Student: The target is a transglycosylase SLT domain-containing protein from a candidate division Kazan bacterium.

Target sequence: MQADKRLLQRIFYFAPIFYKITERFFGDEDGVMASDLTLWFLAQAIAESNLDHKAKSPAGACGLMQLMPDTFKFINRTLKLGLDDIWDAIQNATAGIGYDYWLYKRLTKYIGHLPYEFILQVVFAEYNWRLGLWSMFKDKLKEGILPINDFPDETQKYLTRIKYYYFGLILINNGQSGRNIS

Starting binder: MTEEQKELFAEFYEKVTEAIEMITQKLEDQGIDPDSPEWKKKYREYAIEWMDENSELFRKMDEALE

In silico complex, binder last:
């Protein structure tokens, strides 16, 4: 994440939008701050699309948060979001953060005693790779051990990119909350 | 991820943390209220300047994570 004026402009444009969406889903979650989560989800969206709402992957992933059409339909139905346009930037972000929320809530049933940042890393791995990481790695995950070396190389890079962008966002967001959620 | 990449990432995180501390101290020394709009504006300006001055580090990170 360089001092690219185009990316910085997108960050400043989308930050309040991502905050509103994040607060909608996570505002009542104990032990998390919507402001810090917003930086994580912005970092995720940078990793997914460089905040380009027109981005389309060769595999068919769409928009800001690179949602597959089936995933968009699934989360839209499951959370009753009333969405109808995967290419609309706000709707895409709503569905993407909604999917992060759905994953998060499922994981808290098993690892909700662990630090919020750890749970979020598992959320991002499931977002990028596949569901069911709890059942695949339950011995390590229940002990707070992220088995990142057992993830596909793409997923390892995805998690590292998100953390890289998150630190850049902390820096430009006046240095607030440069640490894990505690 | 290679061991060389892990060392680069550790350097990056350390330097960003140091930059945050340096910019925070700069603004405190100027007597600017941390809750003020002036703090947010100047912090952002210093942060962008630091990112420009350290653009090679960011370029290396971008390449390592392609």

Every structure and change in binding discussed here is a prediction rather than a measurement.

In the first round, binder F12 rests on target Y164, T17 grazes F167, and S55 has no steady contact. Is F12->Y/T17->L/S55->A a good idea or a bad idea for binding?

Tutor: Good idea: predicted affinity rises, and this becomes the parent sequence. Y12 keeps Y164, adds F167, and hydrogen-bonds to the target backbone at Y164 and G168. L17 settles against F167, while A55 brushes Q2. The new hydroxyl and extra nonpolar contact plausibly help, though the mutations share the credit.

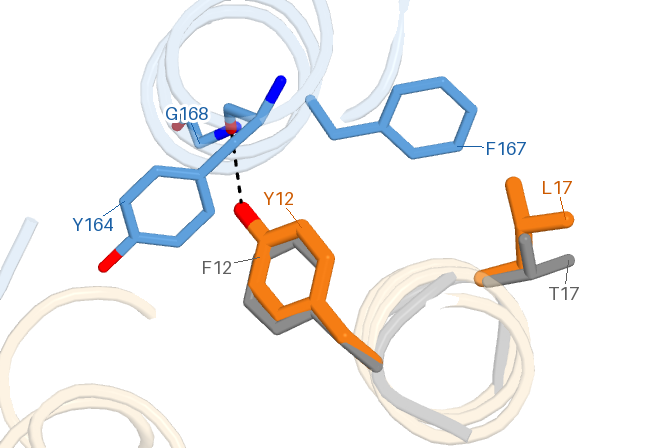
F12->Y and T17->L near target Y164, F167 and G168, with old side chains gray, new ones orange and target residues blue. Here and below, any dashes link polar atoms that lie close in one sampled model; the text follows the consensus of the predictions, so the two can differ.

Student: Binder W39 skims target N174, and Y43 lies against N174 and G175. What would you expect from W39->G/Y43->G?

Tutor: Expect stronger binding, probably, so both carry forward. G39's backbone hydrogen-bonds to N174, which G43 only grazes, and binder D35 gains a hydrogen bond to Q176. Removing the bulky rings may let this target loop approach the binder's backbone.

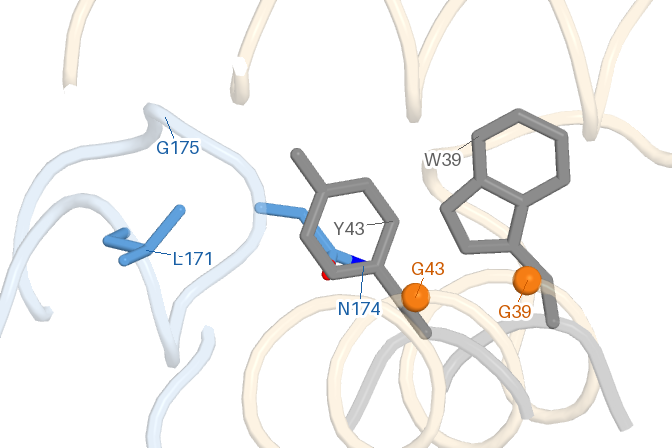
Y43->G and W39->G beside target L171, N174 and G175.

Student: Binder E3 has no steady target contact. Rate E3->K as a modification.

Tutor: Neutral, most likely, so the parent sequence stays. K3 finds no partner either. Binder M1 gains contacts with target D153, Q156 and K157, while the first helix loses some with K163 and F167, perhaps an even trade.

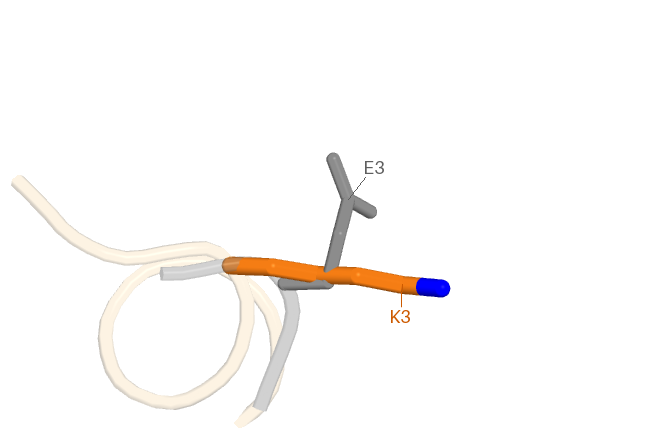
E3->K, with no target residue close enough to draw.

Student: Binder E66 makes a backbone hydrogen bond to target K157. Would you expect E66->N to destabilise the complex?

Tutor: Yes, the complex is likely destabilised, and we keep E66. N66 hydrogen-bonds to target R161 instead. The binder's tail may sit less favorably, though the contacts don't settle why.

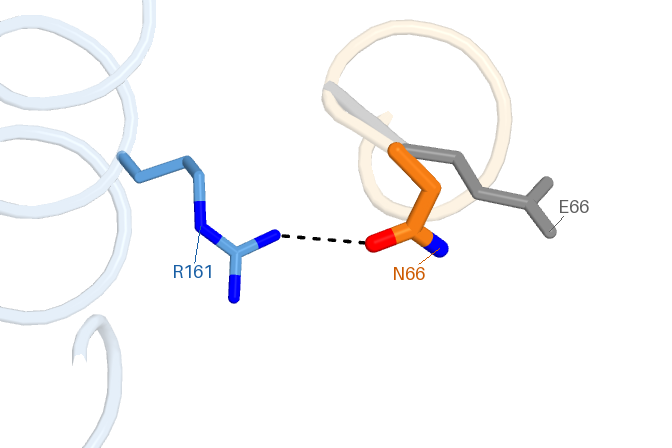
E66->N beside target R161.

Student: Binder Y12 touches target Y164 and F167 and hydrogen-bonds to the backbone of Y164 and G168. Good idea or bad idea, Y12->H?

Tutor: Bad idea; predicted binding drops sharply, so Y12 stays. H12 still touches Y164 but loses F167 and the backbone bonds. Histidine is probably too short to reach where the tyrosine hydroxyl does.

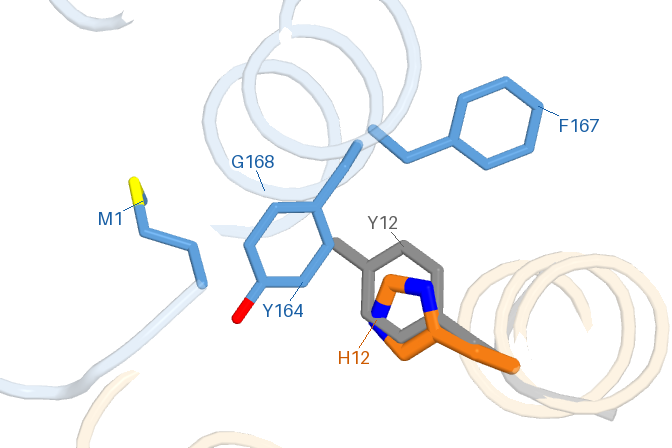
Y12->H among target M1, Y164, F167 and G168.

Student: Binder A64 grazes target K157, and L65 nestles against T160, R161 and Y164. What should I expect from A64->R/L65->H?

Tutor: Expect much weaker binding, likely, and both are dropped. No reliable bound arrangement emerges, so any reason is a guess: histidine may suit leucine's niche poorly, or arginine may be repelled by target K157 and R161.

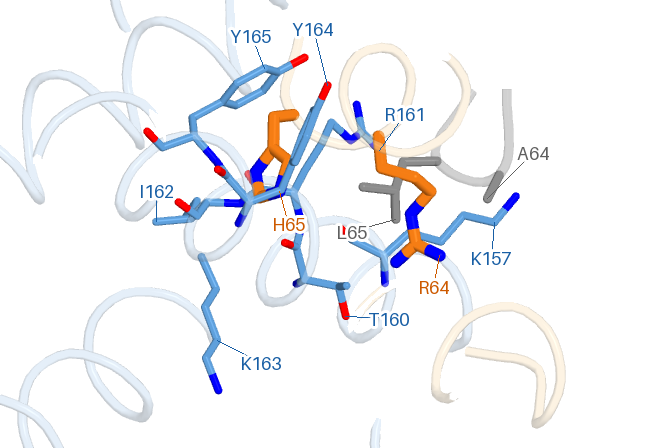
L65->H and A64->R overlaid on the parent's pose, near target K157 and T160 through Y165.

Student: Binder V16 and L17 touch target F167, and A47 meets L171 and I172. How do you rate V16->I/L17->F/A47->M?

Tutor: Very harmful, most likely, so none is kept. The prediction cannot place this binder with confidence. Each side chain grows, which could overcrowd a snug nonpolar interface, but none can be singled out.

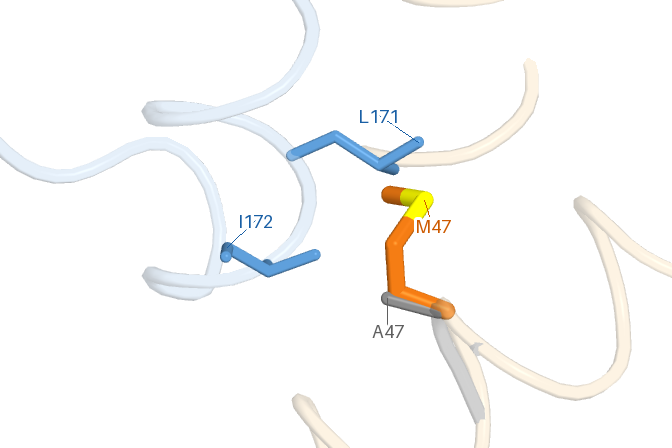
A47->M overlaid on the parent's pose, beside target L171 and I172.

Student: Binder R44 leans on target F12 and makes a backbone hydrogen bond to N174. Would R44->A destabilise the complex?

Tutor: No, complex stability likely stays the same, and so does the parent sequence. A44 just brushes I172, while binder I48 takes up contact with target F12. That substitution may be why the arginine is dispensable.

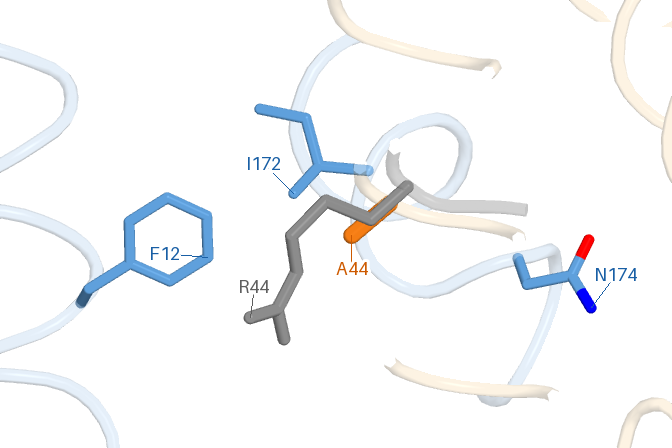
R44->A near target F12, I172 and N174.

Student: Back to binder E66 and its backbone bond to target K157. Is E66->S a good idea or a bad one?

Tutor: Neither, really. Predicted binding holds steady, and E66 remains. Serine preserves the backbone bond that asparagine loses, suggesting that the tail's placement matters more than its negative charge.

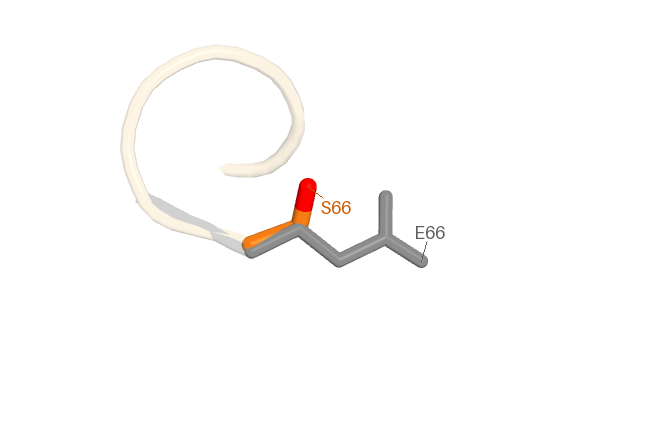
E66->S, with no target residue near enough to show.

Student: Binder D35 hydrogen-bonds to target Q176, and M51 touches Q2, L171 and I172. D62 rests on Y164 and hydrogen-bonds to it and to the target's M1 backbone. What would you expect from D35->N/M51->Q/D62->E?

Tutor: Expect weaker binding, likely, so we pass on these. N35 keeps its bond, but Q51 retains only L171, and E62 holds Y164 while losing M1. Either a polar group in a greasy spot or the overlong acid could be responsible.

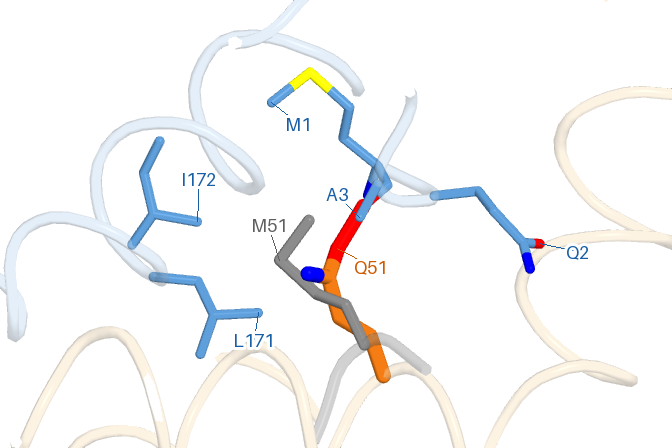
M51->Q among target M1, Q2, A3, L171 and I172.

Student: Binder Y13 lies against target K163 and F167, and L65 against T160, R161 and Y164. Rate Y13->W/L65->T.

Tutor: Very harmful, most likely, and neither carries forward. W13 keeps only F167. T65 hydrogen-bonds to R161 but loses Y164, and binder L17 and I20 lose F167 and I170 respectively. A new polar bond apparently cannot repay the lost packing, whichever mutation causes it.

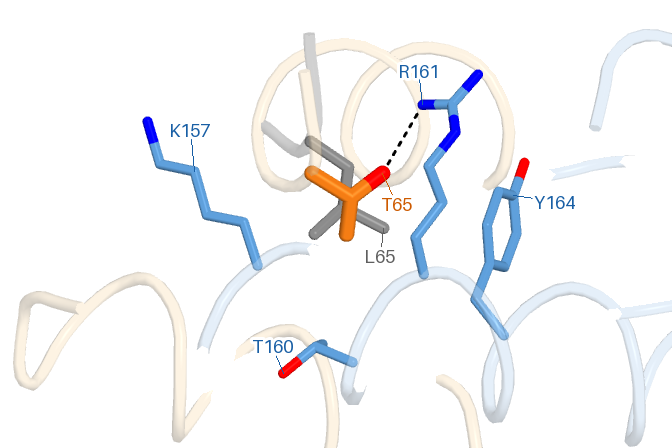
L65->T near target K157, T160, R161 and Y164.

Student: Binder I20 touches target I170, L171 and G175. R44 meets target F12 and N174, and F58 touches Q2 and Y164, with a backbone bond to the latter. Would I20->L/R44->K/F58->H destabilise the complex?

Tutor: Yes, it is likely destabilised severely, so the parent sequence stands. L20 loses G175, K44 trades N174 for I172, and H58 keeps its contacts while adding a bond to the target's M1 backbone. Binder Y12, though unchanged, loses its backbone bonds, which may be the larger cost.

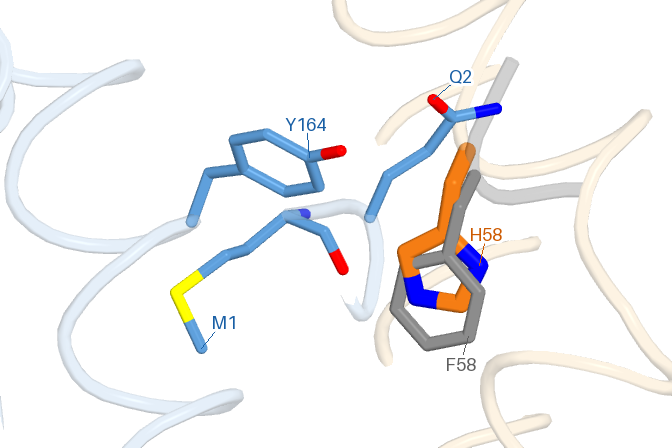
F58->H beside target M1, Q2 and Y164.

Student: Binder Y13 still touches target K163 and F167. Good idea or bad idea, Y13->R?

Tutor: Good idea: affinity is predicted to rise, and R13 joins the parent sequence. It keeps F167 but not K163, and L17 slips off F167. Binder M1 gains D153, Q156 and K157, but it also does so with E3->K, to no benefit, so the contacts don't fully explain this result.

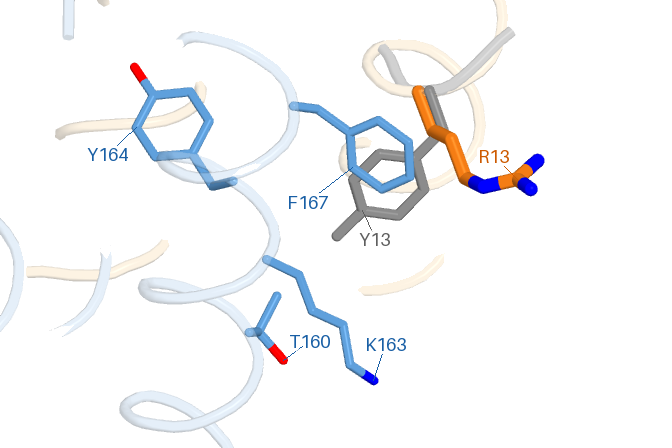
Y13->R near target T160, K163, Y164 and F167.

Student: Binder R13 now rests on target F167, and R44 on target F12. What would you expect from R13->I/R44->E?

Tutor: Expect far weaker binding, likely, so both arginines stay. The replacements keep those partners, but binder M1 loses Q156 and K157, and F9 loses F167. The first helix may shift, or the drop in positive charge may matter.

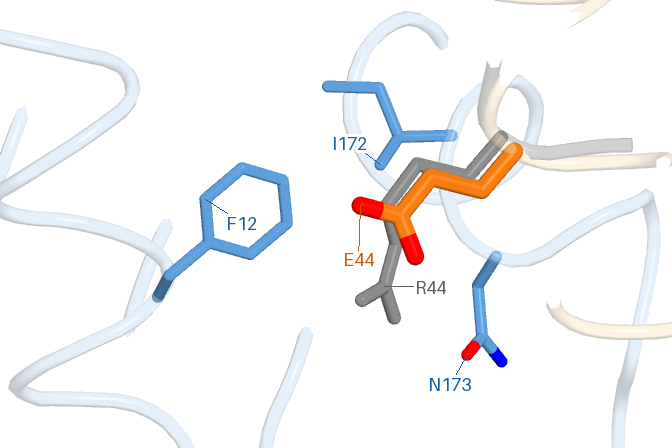
R44->E near target F12, I172 and N173.

Student: Binder L17, R59 and E66 only graze target F167, Q2 and K157 respectively. Rate L17->A/R59->F/E66->L.

Tutor: Very harmful, most likely, and all are discarded. No dependable complex is predicted, and such light contacts don't explain why. Trimming L17 while adding greasy groups at probably exposed positions might unsettle the binder itself.

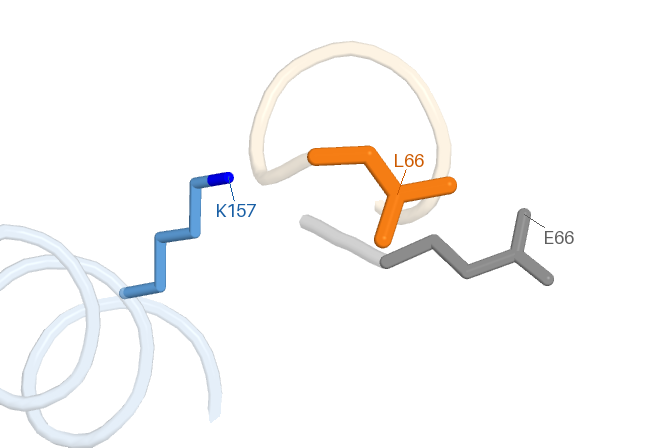
E66->L beside target K157.

Student: Binder P34 has a backbone bond to target N174. L65 touches T160, R161 and Y164, with a backbone bond to R161, and E66 skims K157. Would P34->I/L65->I/E66->R destabilise the complex?

Tutor: Yes, it is likely destabilised, so none is adopted. I34 merely brushes N174 and R179, I65 keeps its packing, and R66 still skims K157. The backbone bonds at 34 and 65 disappear, perhaps outweighing a new salt bridge from binder D35 to target R179.

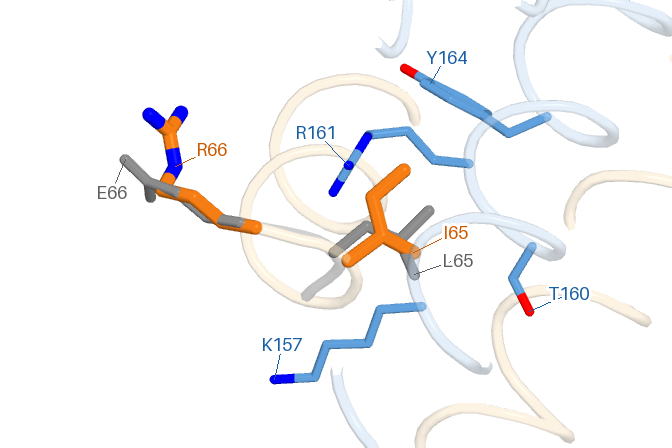
L65->I and E66->R near target K157, T160, R161 and Y164.

Student: Binder R44 touches target F12, R59 grazes Q2, and L65 sits against T160, R161 and Y164. Is R44->L/R59->Q/L65->D a good idea or a bad idea?

Tutor: Bad idea; predicted binding falls steeply, and the parent sequence is unchanged. No trustworthy placement emerges. Burying aspartate in leucine's niche is a plausible cause, though it isn't isolated.

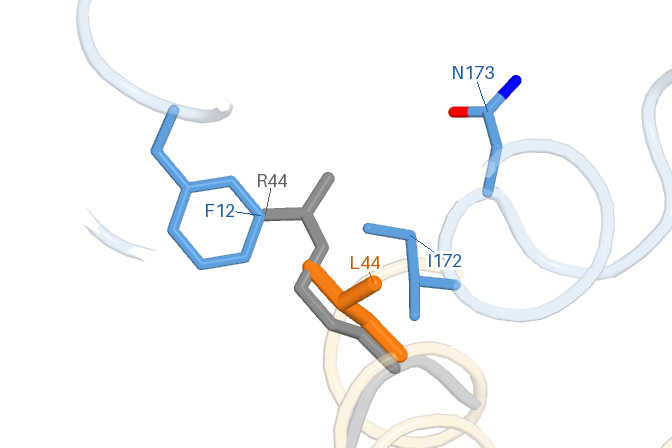
R44->L overlaid on the parent's pose, near target F12, I172 and N173.

Student: Which design comes out best?

Tutor: The one carrying F12->Y/Y13->R/T17->L/W39->G/Y43->G/S55->A. It is predicted to bind far better than the start, with a confidently modelled interface.

Final binder: MTEEQKELFAEYREKVLEAIEMITQKLEDQGIDPDSPEGKKKGREYAIEWMDENAELFRKMDEALE

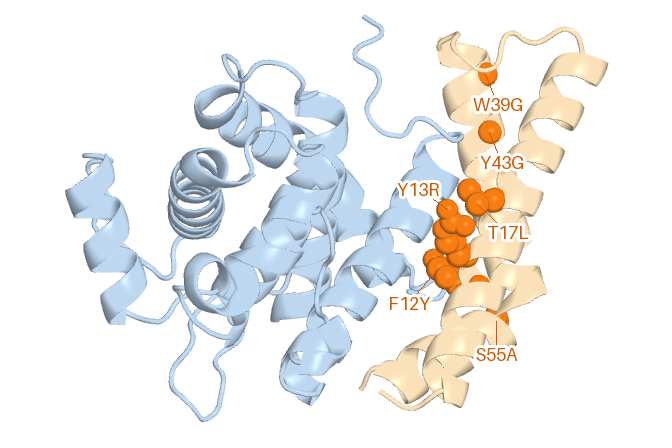
The final complex, with the target pale blue, the binder pale orange and side chains that differ from the start as orange spheres.

Student: So what does this target want from a binder?

Tutor: The predictions favor close, mostly nonpolar packing along the target helix from T160 to L171. Binder F9, Y12, F58, M61 and L65 surround target Y164, with D62 hydrogen-bonding to it. V16 meets target F167, while I20, A47, W50 and M51 cover L171.

They favor tyrosine at binder position 12, whose hydroxyl can reach the target backbone, and arginine over tyrosine at 13. Glycines at 39 and 43, tried together, suit the target loop around N174, where binder P34 and D35 supply hydrogen bonds. Leucine looks safest at 65, although every replacement comes with other mutations. There is some freedom for lysine at 3, alanine at 44 and serine at 66.

The predictions disfavor histidine at 12 and asparagine at 66. Less certainly, they argue against enlarging 16, 17 and 47 together, and against polar replacements at 51, 58 or 65.